Student: The target is a pentapeptide repeat-containing protein: MNNDELRKILEAHKVWVDSMGEKGRKANLSGANLRGADLRGANLRGANLRGADLPDHTFVIMGEIYPITITNGEYLRAGCQHHSVEKWRKFSKEEIVDMDGRKALEFYPRLLDILDFYLGKGERPDWLDNTGQ

The starting minibinder is: PSFKELAQEYGELMRRGEYDSERTKALAEEMSRRSPEFAKLDRLRRKKREKIVKDPDLQENFQYHLQRIAQIEKQREKARQ

Predicted starting complex, target first:
């Protein structure tokens, strides 16, 4: 699949997401060769990626309490929150609570574990060291 | 209660399929009063009726928008001080 085809599919998919399915077209990337593709910034919610060859360091993670995608090793989307991996590792407690309250706060250490597993160990905010509560 | 707290409860009710309960209707009415964006989202939800409950992709799409609207409303609350 060339980059122009992918861009058009992702643009139509964004319209589908933004319009609650009223407009655009849900991405069908089934079996697509996406190695080398730039997926940073894409919202892959609802896209069909069955059998696709994803770019390096790109993961679609099902079964967590938030849908999670990691794109090109640089961005993570959890639910409606889309931020760089670097930013995710630097959020304050208040910022995490602002995202989705206690649910987000309790999940955040696991989100960092997911990042560490797929992308290698990185920094964690100091306020997590105080977890002996 | 904050708009975010209402949205969290409303989102849980939607995931459990409690689409027509008295509590769901009360939340939708209050949230529509507070947020023009939510009022628009709720009109689309009512138009699509059972599709959102039965279609996992539309359910997740709905949850995505609900969370985005809650962030907008939180920013508005901060701006009002």
């Amino acid at each position: 699949m060339n980059n122009d085809e992918l861009r058009k599919i992702l643009e139509a998919h964004k319209v589908w997401v933004d319009s609650m399915g009223e407009k655009g077209r849900k991405a069908n990337l089934s079996g697509a060769n996406l190695r080398g593709a730039d997926l940073r910034g894409a919202n892959l919610r609802g896209a069909n990626l069955r059998g696709a060859d994803l770019p390096d360091h790109t993961f679609v993670i099902m079964g967590e309490i938030y849908p999670i995608t990691i794109t090109n090793g640089e961005y993570l989307r959890a639910g409606c929150q889309h931020h760089s991996v670097e930013k995710w590792r630097k959020f304050s407690k208040e910022e995490i609570v602002d995202m989705d309250g206690r649910k987000a706060l309790e999940f955040y250490p696991r989100l960092l574990d997911i990042l560490d597993f797929y992308l290698g160990k990185g920094e964690r905010p100091d306020w997590l060291d105080n977890t002996g509560q | 209660p904050s708009f975010k707290e209402l949205a969290q409860e409303y989102g849980e009710l939607m995931r459990r399929g409690e689409y027509d309960s008295e509590r769901t209707k009360a939340l939708a009415e209050e949230m529509s009063r507070r947020s023009p964006e939510f009022a628009k989202l709720d009109r689309l939800r009512r138009k699509k009726r059972e599709k959102i409950v039965k279609d996992p992709d539309l359910q997740e799409n709905f949850q995505y928008h609900l969370q985005r609207i809650a962030q907008i409303e939180k920013q508005r609350e901060k701006a009002r001080q």

All structures and binding effects here are computed, not measured.

The first mutant is K74→H. The binder's K74 rests against the target's D98. What happens?

Tutor: It outperforms the start in silico and becomes the reference, the design that new changes build on and are compared with. H74 hydrogen-bonds to D98, which may anchor the binder's fourth helix more precisely than a flexible lysine does.

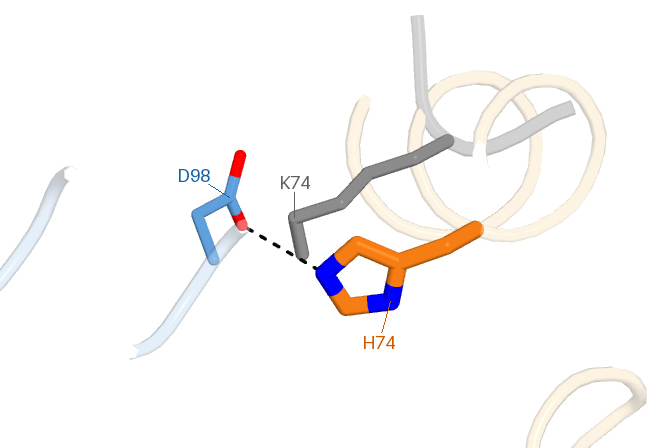
K74→H beside target D98, with the old side chain gray, the new one orange and target residues blue. Here and below, any dashes link polar atoms that lie close in one sampled model; the discussion ignores those that don't recur across predictions.

Student: What about Y64→M with K78→L? Y64 lies against target V17, R45 and C80, and K78 forms a salt bridge with target D98.

Tutor: The pair is predicted to weaken binding greatly, and no reliable bound arrangement emerges. Losing the ring, the charge pair or both could be responsible.

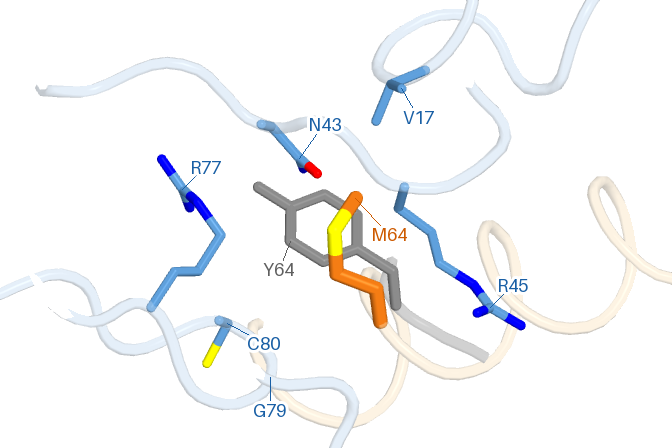
Y64→M among target V17, N43, R45 and C80.

Student: And H65→N? The histidine hydrogen-bonds to the backbone of target V17 and touches D18.

Tutor: By the model, this mutant is far less likely to bind. Its placement is uncertain, but asparagine may be too short to replace the histidine's contacts.

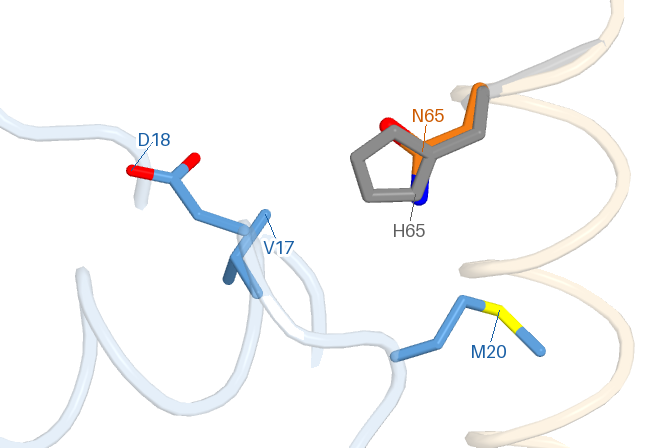
H65→N laid onto the reference's pose, near target V17, D18 and M20.

Student: Binder R68 only grazes target C80. How does R68→Y fare?

Tutor: It underperforms badly in silico, with no trustworthy complex to inspect. The arginine's faint contact doesn't explain so large an effect.

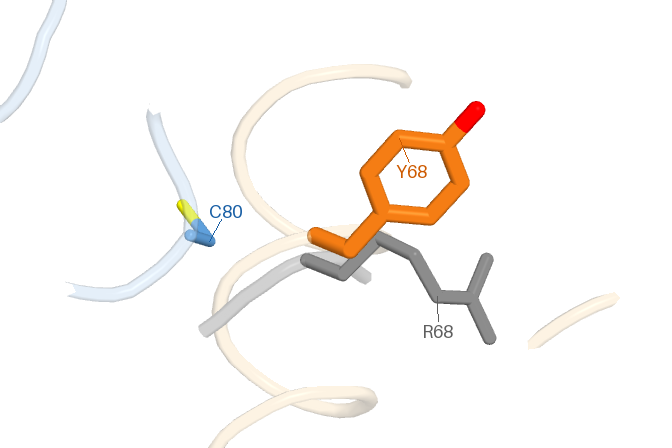
R68→Y beside target C80.

Student: What if Y64→E replaces the ring that meets target V17, R45 and C80?

Tutor: That is expected to reduce affinity. E64 hydrogen-bonds to target N43 and touches G79 and C80, but gives up V17 and R45. A small, charged side chain probably cannot cover this patch as the broad ring does.

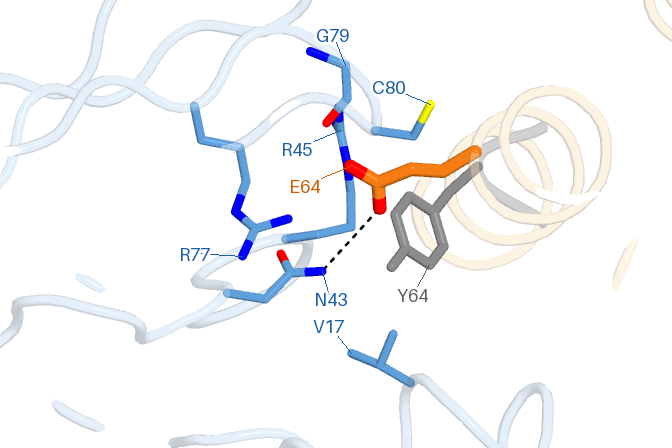
Y64→E among target V17, N43, R45, G79 and C80.

Student: In the binder's first helix, K4 hydrogen-bonds to the backbone of target D98. What does K4→L do?

Tutor: It is predicted to strengthen binding, so it joins H74 in the reference. L4 settles against target D100, while binder Q8 gains hydrogen bonds to that residue's side chain and backbone. Leucine may help seat this helix against the target loop.

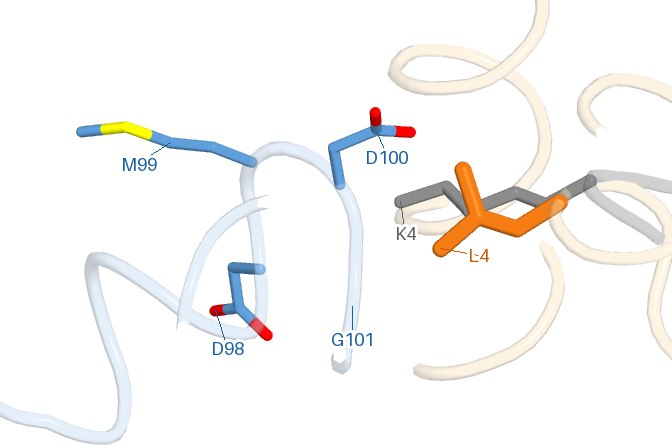
K4→L beside target D98, M99, D100 and G101.

Student: And Q75→H, where the glutamine just brushes target D98?

Tutor: Predicted binding is about the same, and the reference stays. H75 makes fuller contact with D98, apparently to little benefit.

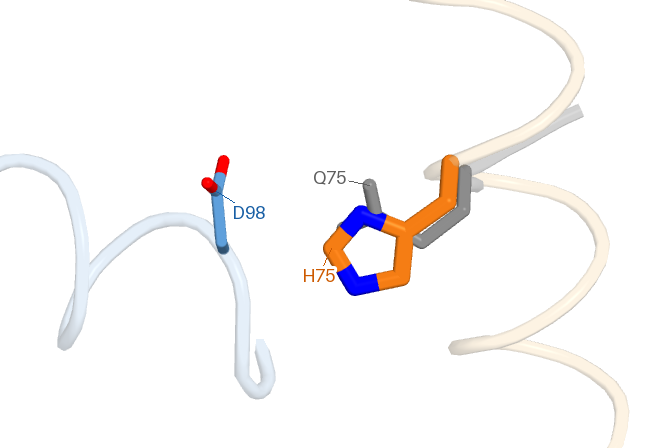
Q75→H beside target D98.

Student: Binder R15 has only a glancing contact with target I65. What about R15→K?

Tutor: It performs much like the reference in silico and isn't kept. K15 sits near the target's K103, also positive; contacts gained elsewhere may offset any repulsion.

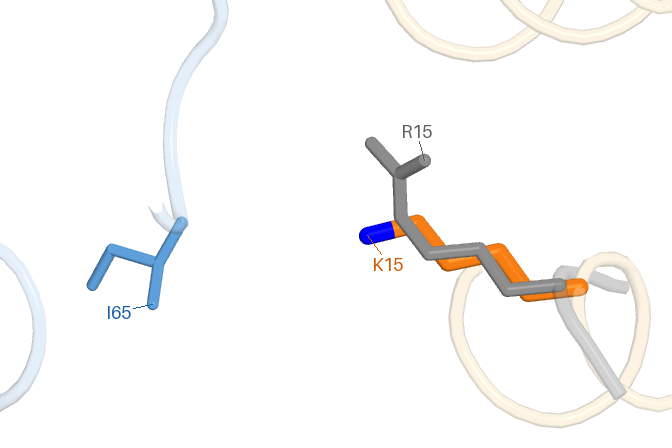
R15→K near target I65.

Student: What does Q75→N do to that light touch on target D98?

Tutor: Expected affinity hardly moves, so Q75 stays. N75 has no lasting target contact. With glutamine, histidine and asparagine all comparable, this position seems to contribute little.

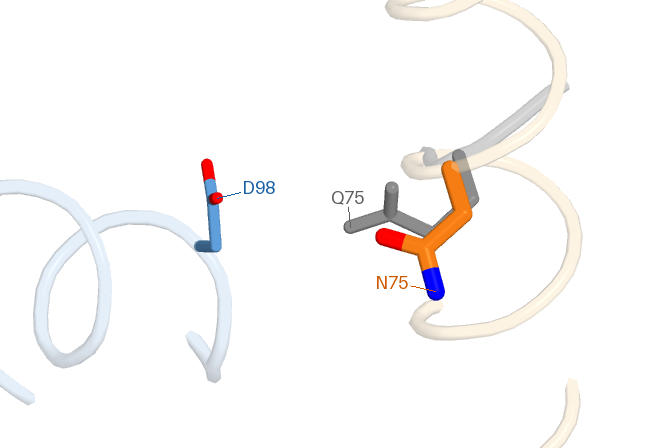
Q75→N near target D98.

Student: Next is N61→Y with Q71→L. N61 touches target W16, V17 and M20, hydrogen-bonding to the backbones of the first two. Q71 hydrogen-bonds to target Q81 and the M99 backbone.

Tutor: The model makes binding much less likely and finds no convincing placement. Tyrosine may crowd its site, and leucine cannot make the glutamine's hydrogen bonds, but the two effects can't be separated.

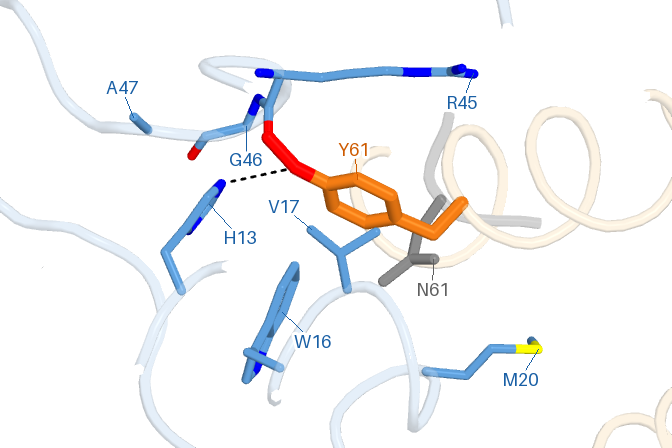
N61→Y among target W16, V17, M20 and R45.

Student: How about Q67→E? Q67 lies against target Y66 and C80 and hydrogen-bonds to the C80 backbone.

Tutor: It comes out roughly level in silico, leaving the reference unchanged. E67 keeps the backbone bond and adds a salt bridge to target R45, but loses Y66. The cost of stripping water from the charges may cancel the gain.

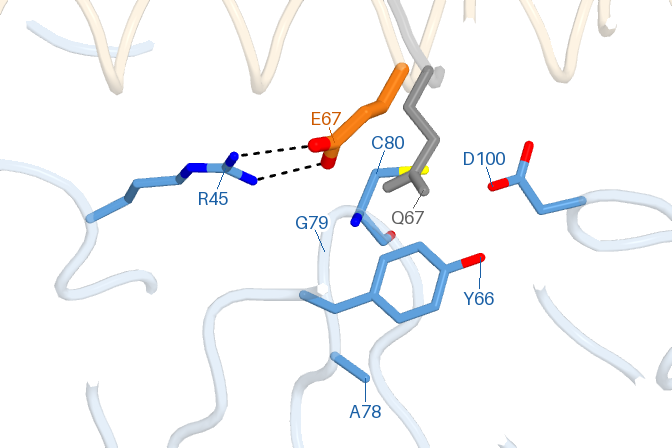
Q67→E among target R45, Y66 and C80.

Student: Binder Q8 hydrogen-bonds to the side chain and backbone of target D100. What happens with Q8→L?

Tutor: The change is predicted to weaken binding. L8 only skims target D100 and K103, and its nonpolar side chain cannot supply those bonds, which is the likely cost.

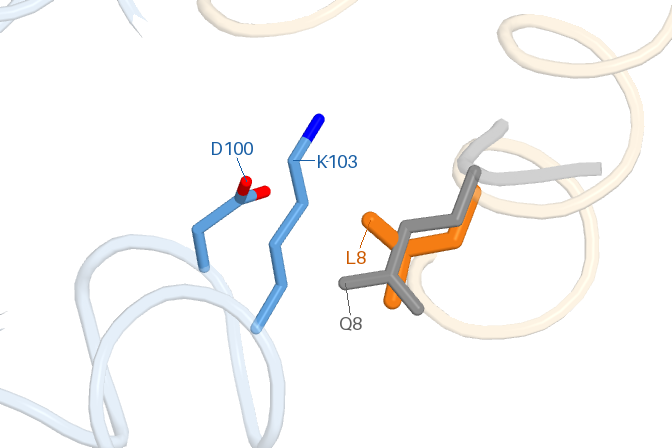
Q8→L near target D100 and K103.

Student: What about V53→A with N61→V? V53 has no persistent target contact, while N61 touches target W16, V17 and M20 and bonds to the backbone there.

Tutor: Together they are expected to enhance affinity, and both enter the reference. A53 also makes no lasting contact. V61 meets the same target residues without the hydrogen bonds, and binder L58 gains contact with W16. A compact hydrophobic side chain plausibly suits this greasy patch, though neither change can be credited alone.

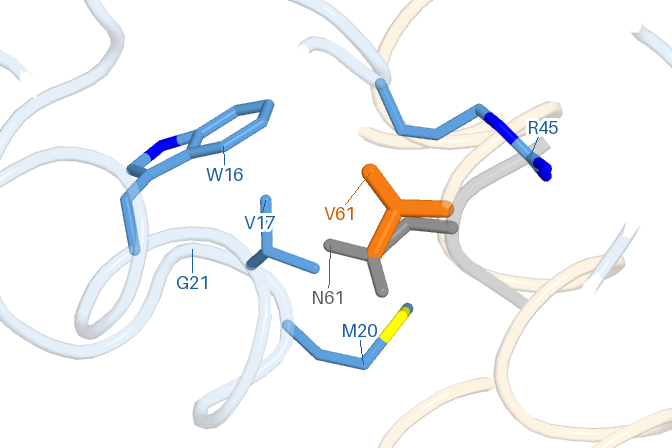
N61→V among target W16, V17 and M20.

Student: And V61→M, replacing that valine against target W16, V17 and M20?

Tutor: This mutant underperforms the reference in silico. M61 keeps W16 and V17 but trades M20 for target R45, and binder L41 loses M20 too. The longer chain probably fits the patch less neatly.

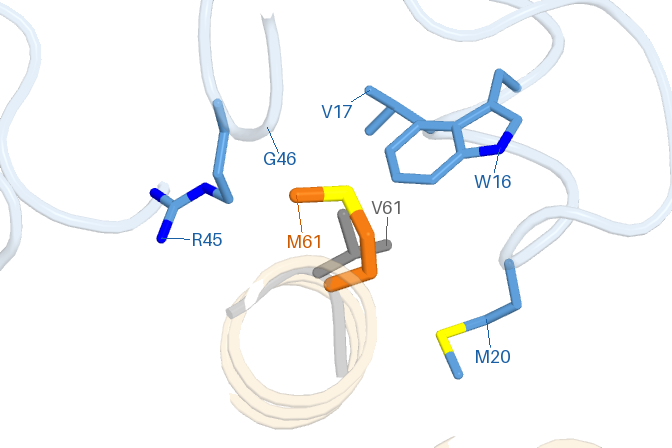
V61→M among target W16, V17, M20 and R45.

Student: Now R15→W with Y64→L. R15 has no consistent target contact here, and Y64 still spans target V17, R45 and C80.

Tutor: Predicted affinity falls sharply. W15 finds no steady partner, L64 retains only C80, and binder Q67 loses target Y66 and G79. That fits a need for the ring at 64, although W15 may share the blame.

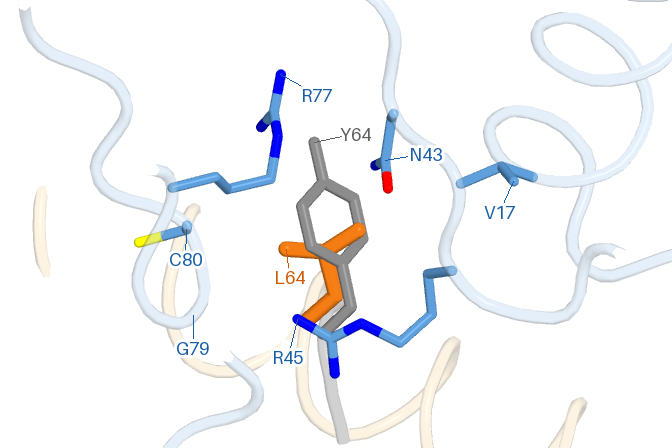
Y64→L among target V17, R45, G79 and C80.

Student: Binder L4 rests on target D100. How does L4→M compare?

Tutor: It is about as likely to bind, by the model, so L4 stays. M4 touches D100 too, suggesting that either nonpolar side chain serves.

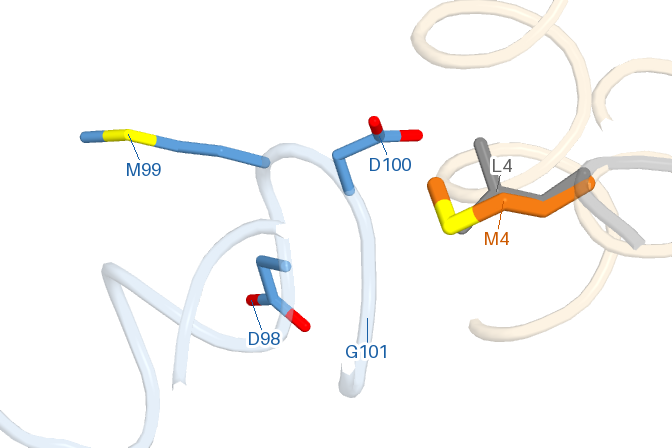
L4→M beside target D98, M99, D100 and G101.

Student: And H65→Y? H65 hydrogen-bonds to the backbone of target V17 and contacts D18 and M20.

Tutor: That is predicted to weaken binding severely. Y65 touches V17 and D18 and hydrogen-bonds to D18's side chain and backbone, yet loses the V17 bond and the M20 contact. Since asparagine also fares poorly, histidine's particular size and bonding geometry seem to matter.

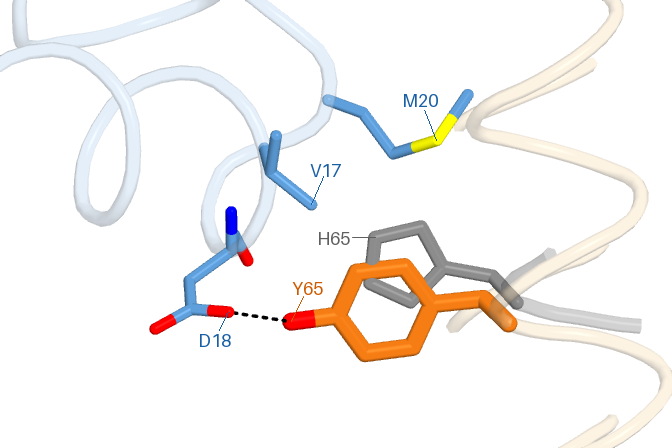
H65→Y beside target V17, D18 and M20.

Student: Which design is best overall?

Tutor: The one carrying K4→L, V53→A, N61→V and K74→H. It far outperforms the start in silico, and its interface is confidently predicted: PSFLELAQEYGELMRRGEYDSERTKALAEEMSRRSPEFAKLDRLRRKKREKIAKDPDLQEVFQYHLQRIAQIEHQREKARQ

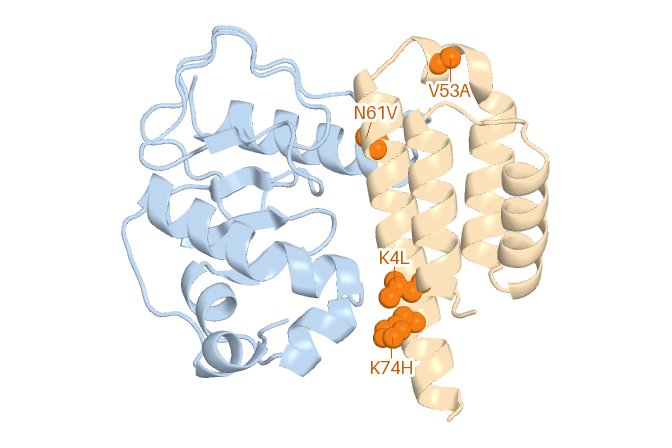
The final complex, with the target pale blue, the binder pale orange and the side chains from K4→L, V53→A, N61→V and K74→H as orange spheres.

Student: So what does this target want from a binder?

Tutor: The predictions favor an interface carried mainly by the binder's fourth helix. The target's W16, V17 and M20 suit hydrophobic partners: a compact valine at binder position 61, supported by L41, L44, I52, L58 and F62. Nearby, the binder does best with histidine at 65, bonding to the V17 backbone, and tyrosine at 64, spanning target V17, R45 and C80. Binder D57 and E60 pair with target K26 and R45, and either glutamine or glutamate at 67 bonds to the C80 backbone.

Around the target's acidic D98 and D100, the predictions favor hydrogen-bonding side chains, the binder's Q8, Q71 and H74, alongside a salt bridge from K78 and leucine or methionine at 4. Binder position 75 is tolerant.

They argue against losing the binder's ring at 64, swapping H65, lengthening the side chain at 61, putting leucine at 8 or putting tyrosine at 68. A new salt bridge or hydrogen bond does not by itself mean stronger predicted binding.